Editing a nanobody against ribosome-binding factor A

Target, ribosome-binding factor A from Mycoplasmatota: MPKISIQKKESYYHQLIAQIINENLSEKFEVSVTAVKLSNDGSHLRVYFSFLKNDKKSLEYLENAKGFIKHKLAQQSTTYKVPELHFELDTVAKEVEKIDKLIKKIHQNDKKENQ

Starting binder, a nanobody: QVQLQESGGGVVGPGGSLRLACAFSGRLDNLKIIAWFRQTPGEERDFVAAITVSGGDTSYGDFVEGRFTITRDNAKNTVNLQMNFLKPEDTADYYCAAIYVYSPRVTAIYWGQGTQVTVSS

In silico complex, binder last:
């Protein structure tokens, strides 16, 4: 019988939200999910984002897509009830941009191997 | 779930060396990059170094200026940061970060608890 901690649920949501965004929403911006924080009762999830550029517009885009994201979470998260989502900019986020060249190099190598 | 355990922090004099280690375990699919960042109180985290888990490609922050070397030990799932010629301005909390790359546009970052490096003047 599993006992699921807040940290395990946070890790699950962290991964799942990144996957949902990647599969459905990511065509016009570059984003990192840099942290999530689940309330102690599991009803509220704060999701922190870093964007490569256009922080305000990118966050607004995700805010406008929040209903879609919640719907996808409900379809894919059959084990857990879906918390209320709160999206925030991460103040540490600009430092992640400094590895962008390495991230792009990984992707270019993947394309070569697939061609 | 990735689990990160940092070690190797401590106190050294100027010009000294330290070797930080970050052991990672747990869920490893899409885990592509292990990185080190540092933070002084009241400041944002600064990028120090990163290495790809596969292939071993590296990137360094400009302030490193050849003084630090990031390496990986795939047998032990450990990434090391060798820090040489340390200066008082290198004093900070050093954080390991595991970076999952789902596409060039979307990543997720998990942070370690940090290890303190102090370079006494």
């Amino acid at each position: 019988m599993p006992k699921i901690s807040i940290q395990k649920k946070e890790s699950y949501y962290h991964q799942l939200i990144a996957q949902i965004i990647n599969e459905n929403l990511s065509e016009k911006f570059e984003v990192s999910v840099t942290a999530v924080k689940l309330s102690n009762d599991g009803s509220h999830l704060r999701v922190y984002f870093s964007f490569l550029k256009n922080d305000k517009k990118s966050l607004e885009y995700l805010e406008n897509a929040k209903g879609f994201i919640k719907h996808k979470l409900a379809q894919q998260s059959t084990t857990y009830k879906v918390p209320e989502l709160h999206f925030e900019l991460d103040t540490v986020a600009k430092e992640v941009e400094k590895i962008d060249k390495l991230i792009k190099k990984i992707h270019q190598n993947d394309k070569k191997e697939n061609q | 779930q990735v689990q990160l355990q940092e070690s190797g922090g401590g106190v050294v004099g100027p010009g000294g060396s330290l070797r930080l280690a970050c052991a990672f375990s747990g869920r490893l699919d899409n885990l592509k990059i292990i990185a080190w960042f540092r933070q002084t109180p009241g400041e944002e985290r600064d990028f120090v170094a990163a290495i790809t888990v596969s292939g071993g490609d590296t990137s360094y922050g400009d302030f490193v200026e050849g003084r630090f070397t990031i390496t990986r030990d795939n047998a032990k799932n450990t990434v090391n940061l060798q820090m040489n010629f340390l200066k008082p301005e290198d004093t900070a909390d050093y954080y390991c970060a595991a970076i999952y790359v789902y596409s060039p546009r979307v990543t997720a970052i998990y942070w370690g608890q940090g290890t303190q490096v102090t370079v006494s003047s």

The site has three main parts: a target helix running through His14, Ala18 and Asn22, a strand from Val31 to Thr34, and a later helix carrying Ile99, Leu102, Ile103 and Ile106. The binder's CDR3 loop lies against the first helix and pairs with the strand, while residues from all three CDRs and the framework cover the later helix. Numbering is sequential along each chain and follows no antibody scheme.

All structures and effects on binding described here are computer predictions, and none is a laboratory measurement. Edits are always in the binder, and each trial is made on, and compared with, the best design so far.

1. What does A108S+Y110F do? In CDR3, Ala108 only grazes target His14, Ala18 and Val33, and Tyr110 rests on target His14. Result: The pair is predicted to be helpful and is carried forward. Ser108 packs against target His14 and Val33, and Phe110 reaches target Ser11 as well as His14. Serine may fill the small space more fully, and the ring seems not to need its hydroxyl, but neither edit can be credited alone.

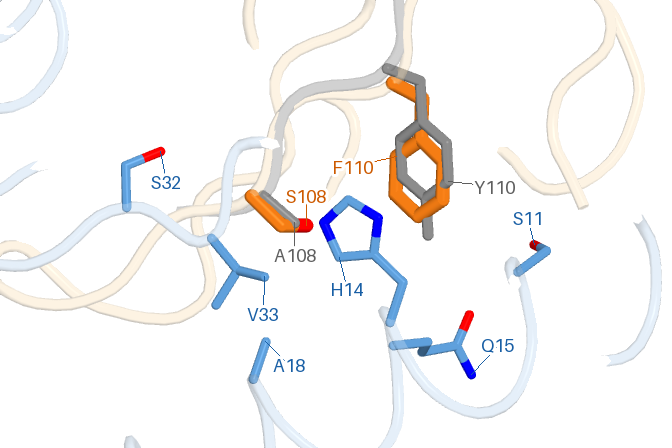
A108S+Y110F near target Ser11, His14 and Val33, with old side chains gray, new ones orange and target residues blue. Throughout, dashed lines are the polar contacts of just the one model drawn; the discussion ignores those that don't recur across predictions.

2. How does I51S+V106Y fare? Ile51 in CDR2 hardly meets target Leu102, while Val106 in CDR3 sits against target Asn22 and Val31. Result: This is predicted to be very harmful and is dropped. No reliable binding arrangement emerges. Tyrosine may be too large for the space between helix and strand, or serine may weaken the nanobody's core.

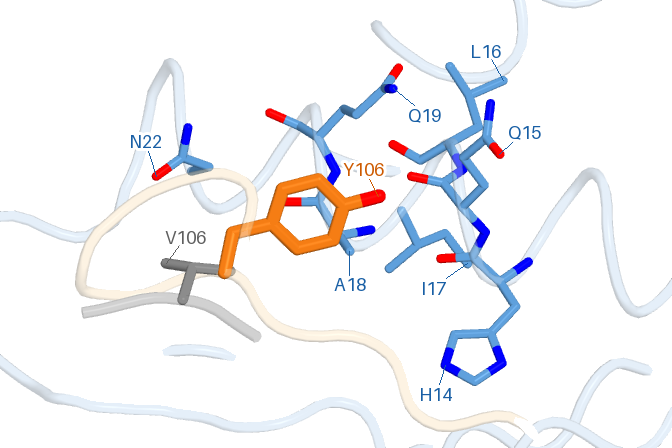
V106Y overlaid on the earlier design's pose, near target Ala18, Gln19 and Asn22.

3. What follows from Y102N+T107D? In CDR3, Tyr102 covers target Ala18, Gln19 and Asn22. Thr107 makes backbone hydrogen bonds with target Val31 and Val33, and also bonds to Ser32. Result: The edits are predicted to be very harmful and are set aside. The binder's position becomes uncertain. Asparagine gives up a broad aromatic surface, and aspartate, a poor strand former, brings charge to a sheltered spot, so either could be responsible.

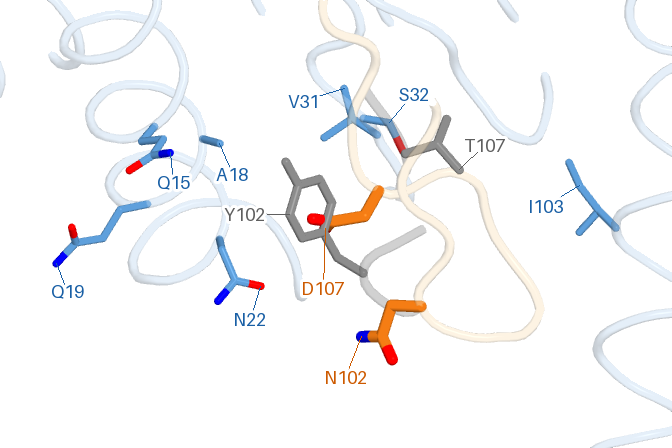
Y102N+T107D with target Ala18, Gln19, Asn22, Val31 and Ser32.

4. What about R27G+A50G? Arg27 in CDR1 lies against target Gln15 and hydrogen-bonds to it, and Ala50 in CDR2 just brushes target Leu102. Result: The pair is predicted to be harmless, but with no real gain it is not kept. Gly27 has no lasting target contact, Gly50 still brushes Leu102, and the salt bridge from binder Asp57 to target Lys105 disappears. The lost contacts appear to be dispensable.

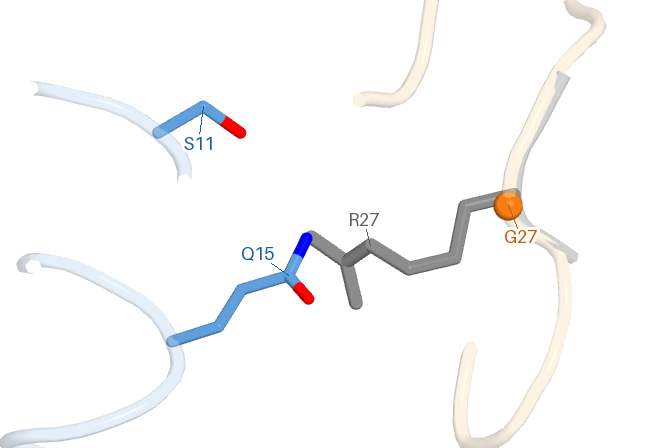
R27G beside target Ser11 and Gln15.

5. How does the CDR3 loop respond to P104G+S108Y? Pro104 leans on target His107, and Ser108 on target His14 and Val33. Result: The change is predicted to be severely harmful and is discarded. The complex has no dependable model. Losing proline may loosen the loop's turn, and tyrosine may crowd a space that suits serine.

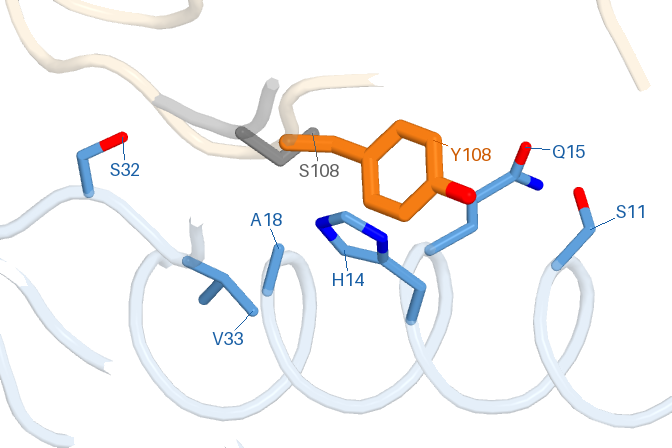
S108Y overlaid on the earlier design's pose, near target His14, Ala18 and Val33.

6. What is the effect of T107H+S108T? Thr107 pairs with the target strand at Val31 to Val33, and Ser108 touches target His14 and Val33. Result: Together they are predicted to be very harmful, so neither stays. The binder finds no convincing placement. Both side chains grow where the backbones must lie close, which could disturb the pairing.

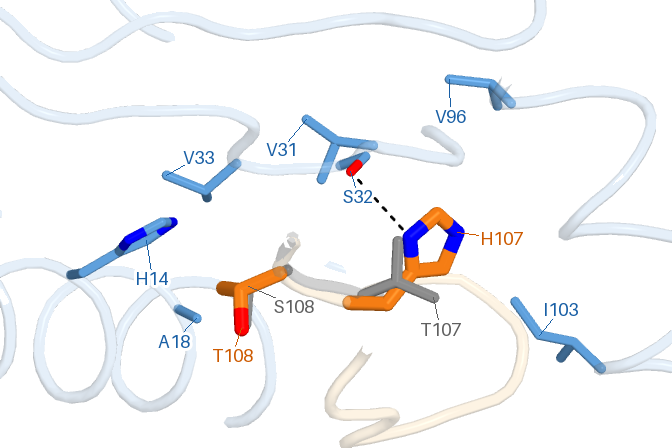
T107H+S108T among target His14, Val31, Ser32 and Val33.

7. What happens with P104M+S108Y? Pro104 touches target His107, and Ser108 sits against target His14 and Val33. Result: This pair is predicted to be strongly harmful and is dropped. Met104 still meets His107, and Tyr108 spreads over target His14, Gln15, Ala18 and Val33, hydrogen-bonding to Gln15. Binder Arg105 shifts its contacts, Phe110 leaves target Ser11, and Asp57 loses its salt bridge. The added contacts do not explain the decline, which may reflect strain in the loop.

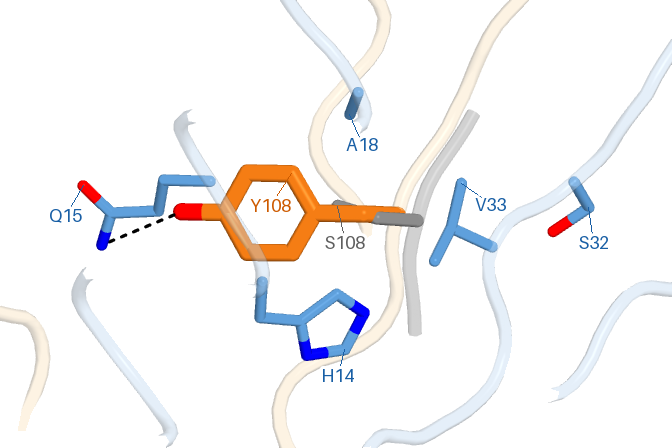
S108Y with target His14, Gln15, Ala18 and Val33.

8. Where does P104Y+V106Y lead? Within CDR3, Pro104 contacts target His107, and Val106 contacts target Asn22 and Val31. Result: The combination is predicted to be very harmful and is rejected. No trustworthy complex is obtained. Both trials containing Tyr106 end this way, which suggests crowding, although each includes another edit.

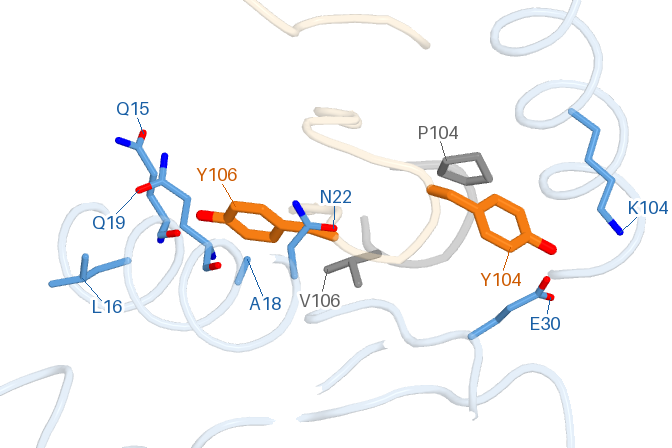
P104Y+V106Y overlaid on the earlier design's pose, near target Ala18, Asn22 and Glu30.

9. What does S108R+I109L+F110N do to the end of CDR3? Ser108 touches target His14 and Val33, Ile109 pairs its backbone with target Val33 and rests on Thr34, and Phe110 covers target Ser11 and His14. Result: The set is predicted to be very harmful and goes no further. The binding arrangement is unresolved. Plausible causes are arginine's bulk and charge, leucine's weaker preference for strands, and the missing aromatic ring.

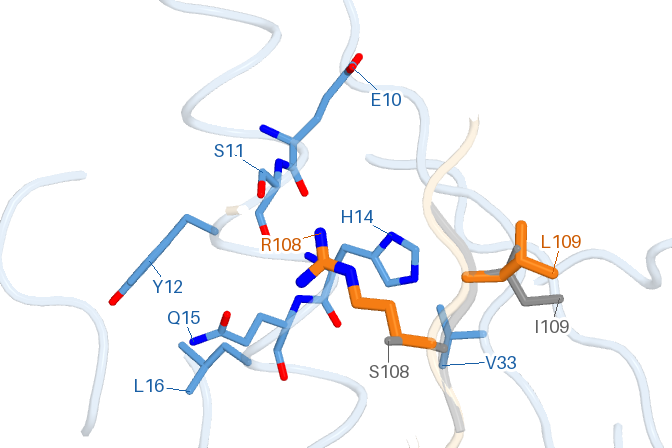
S108R+I109L overlaid on the earlier design's pose, near target Ser11, His14 and Val33.

10. How does R27K+S59L+V106I compare? Arg27 bonds to target Gln15, Ser59 in CDR2 touches target Leu102, and Val106 meets target Asn22 and Val31. Result: These edits are predicted to be harmful and are not kept. Lys27 only skims Gln15, and Leu59 stays on Leu102. Ile106 reaches target Ile21 and Asn22 but leaves Val31, while binder Ser108 loses target Val33. The larger residue may nudge the loop away from the strand, though Leu59 could also contribute.

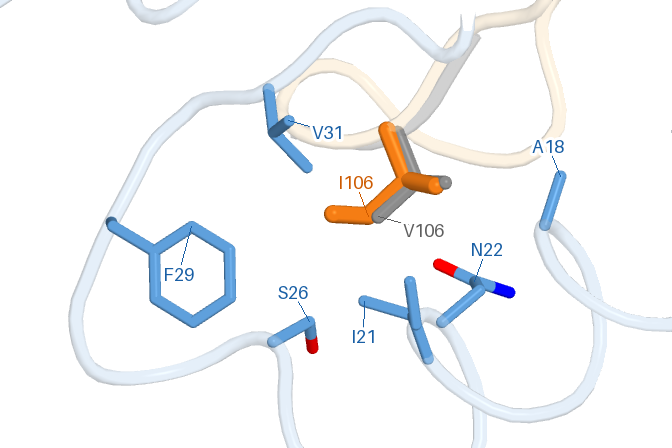
V106I among target Ile21, Asn22 and Val31.

11. What comes of K32Q+P104A? Lys32 in CDR1 lies on target Ile106, and Pro104 on target His107. Result: The two are predicted to be highly harmful and are dropped. The binder cannot be placed with confidence. Every variant lacking Pro104 has fared much worse, hinting that its rigid ring shapes the loop, but it is never changed alone.

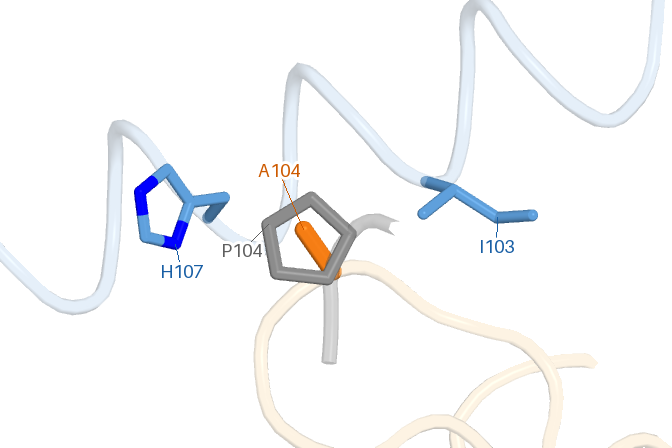
P104A overlaid on the earlier design's pose, near target Ile103 and His107.

12. And I33F+S59Q+T107L? Ile33 in CDR1 touches target Ile106, Ser59 touches target Leu102, and Thr107 pairs with the strand and bonds to target Ser32. Result: The trio is predicted to be harmful and is left behind. Phe33 spreads across target Ile99, Leu102, Ile103 and Ile106, and Gln59 adds target Lys101. Leu107 keeps the backbone pairing and reaches target Ile103 but loses the Ser32 bond. Binder Thr52 and Val101 lose contacts with the later helix, so the added bulk may displace existing packing.

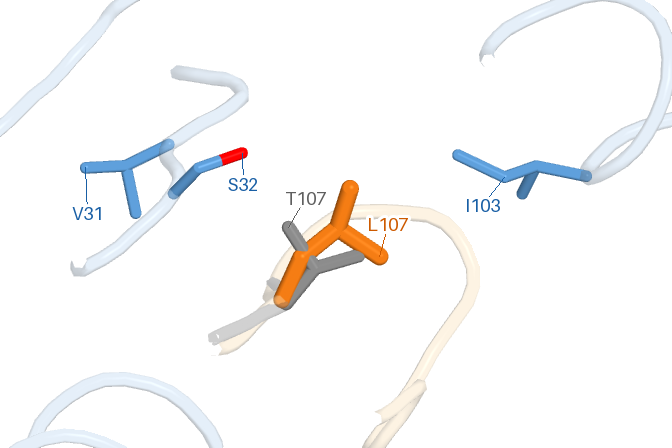
T107L with target Val31, Ser32 and Ile103.

13. What does L31I+T107S bring? Leu31 in CDR1 has no stable target contact, and Thr107 bonds to target Val31, Ser32 and Val33. Result: This is predicted to be helpful and becomes the best design so far. Ile31 also stays off the target, while Ser107 keeps all those bonds. Binder Ser108 gains a hydrogen bond to target His14, and Val106 reaches target Ala18, although Arg27 and Lys32 lose their contacts. Shedding a methyl group may let the loop settle closer, but an indirect effect of Ile31 is possible.

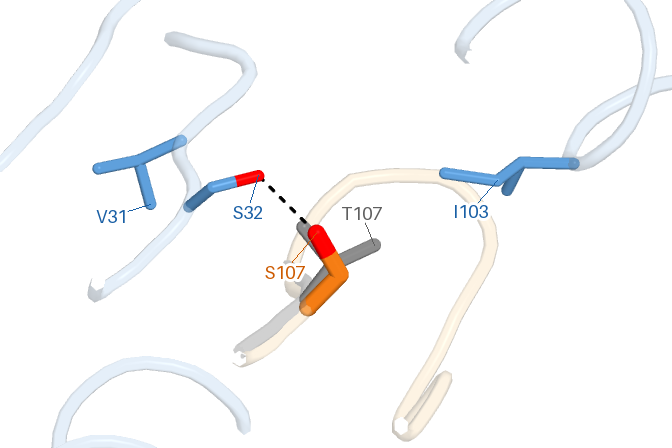
T107S with target Val31, Ser32 and Ile103.

14. What is the effect of S107T+S108A, which restores two starting residues? Ser107 bonds to the target strand, and Ser108 packs against and hydrogen-bonds to target His14. Result: The reversal is predicted to be harmful, so both serines stay. Thr107 keeps the strand bonds and touches target Ile103, but Ala108 only grazes its surroundings. Several framework contacts also vanish. The serines seem to fit better as a pair, consistent with trials 1 and 13.

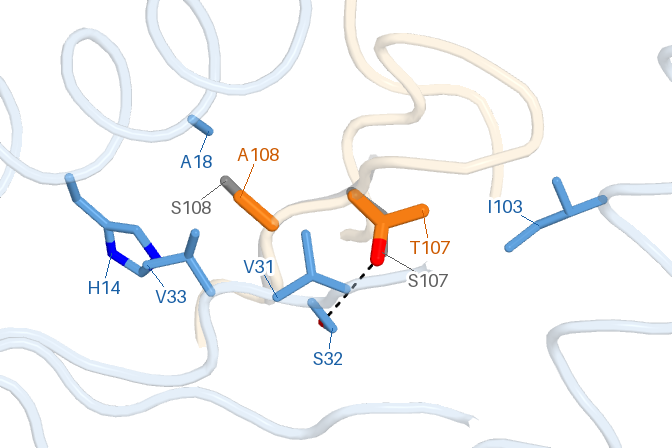
S107T+S108A among target His14, Ser32, Val33 and Ile103.

15. How does R27Q+Y100F+S103G fare? Arg27 now has no lasting target contact. In CDR3, Tyr100 brushes target Gln15, and Ser103 hydrogen-bonds to target Asn22. Result: The set is predicted to be helpful and is carried forward. Gln27 bonds to Gln15, and Phe100 packs against it. Gly103 makes only light contact, but the backbones of binder Tyr102 and Ile109 now bond to target Asn22 and His14 respectively, while Ser108 leaves His14. Glycine may allow a more favorable turn, though its share cannot be separated.

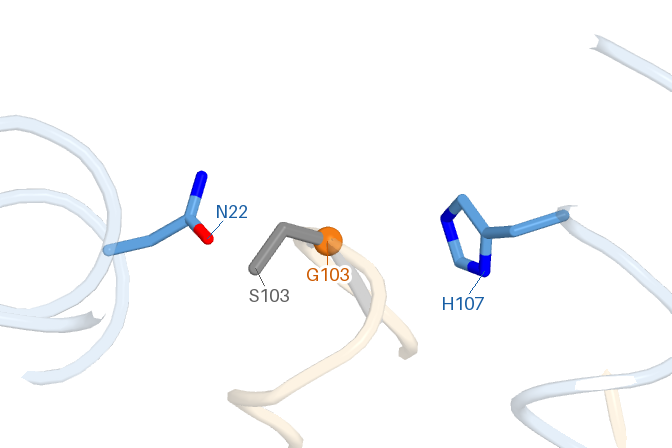
S103G between target Asn22 and His107.

16. What happens with T52D+G103A? Thr52 in CDR2 rests on target Leu102 and Ile106, and Gly103 lightly touches target Asn22, Ile103 and His107. Result: The pair is predicted to be very harmful and is discarded. No credible placement is found. Aspartate's charge against a hydrophobic patch is the likelier cause, since position 103 accommodated the larger serine earlier.

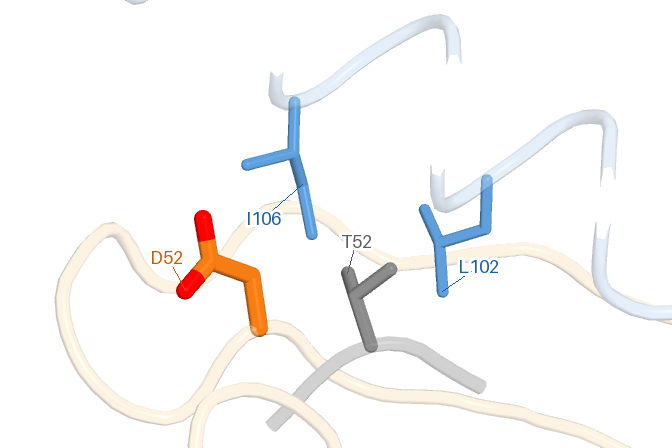
T52D beside target Leu102 and Ile106.

The best design overall comes from trial 15 and carries R27Q+L31I+Y100F+S103G+T107S+A108S+Y110F. It is predicted to bind far better than the start, with a confidently modelled interface.

Final binder: QVQLQESGGGVVGPGGSLRLACAFSGQLDNIKIIAWFRQTPGEERDFVAAITVSGGDTSYGDFVEGRFTITRDNAKNTVNLQMNFLKPEDTADYYCAAIFVYGPRVSSIFWGQGTQVTVSS

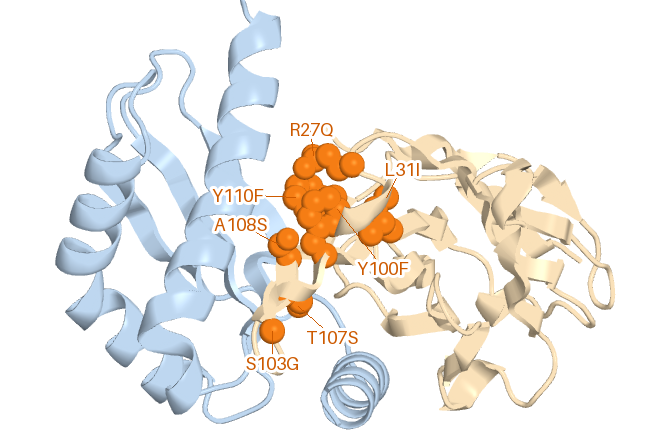
The whole final complex, with the target pale blue, the binder pale orange and side chains that differ from the start as orange spheres.

What does this target want from a binder? Since edits came in groups, each preference is an inference. The predictions favor a CDR3 that pairs its backbone with target Val31 and Val33 through binder Arg105, Ser107 and Ile109. Position 107 suits a small hydroxyl side chain that bonds to target Ser32, position 108 a serine, and position 106 a compact valine. Aromatic rings at binder 100, 102 and 110 cover the first helix, and Pro104, preceded by glycine, appears to shape the turn.

On the later helix, the predictions favor modest, uncharged side chains such as binder Ile33 and Thr52 against target Leu102 and Ile106, with framework Phe37 and Phe47 on target Ile99. Binder position 27 seems more forgiving. They argue against extra bulk at binder 106 to 108, replacing Pro104, removing the rings at 102 or 110, and negative charge at 52 or 107. Larger side chains that add contacts can still lower predicted binding.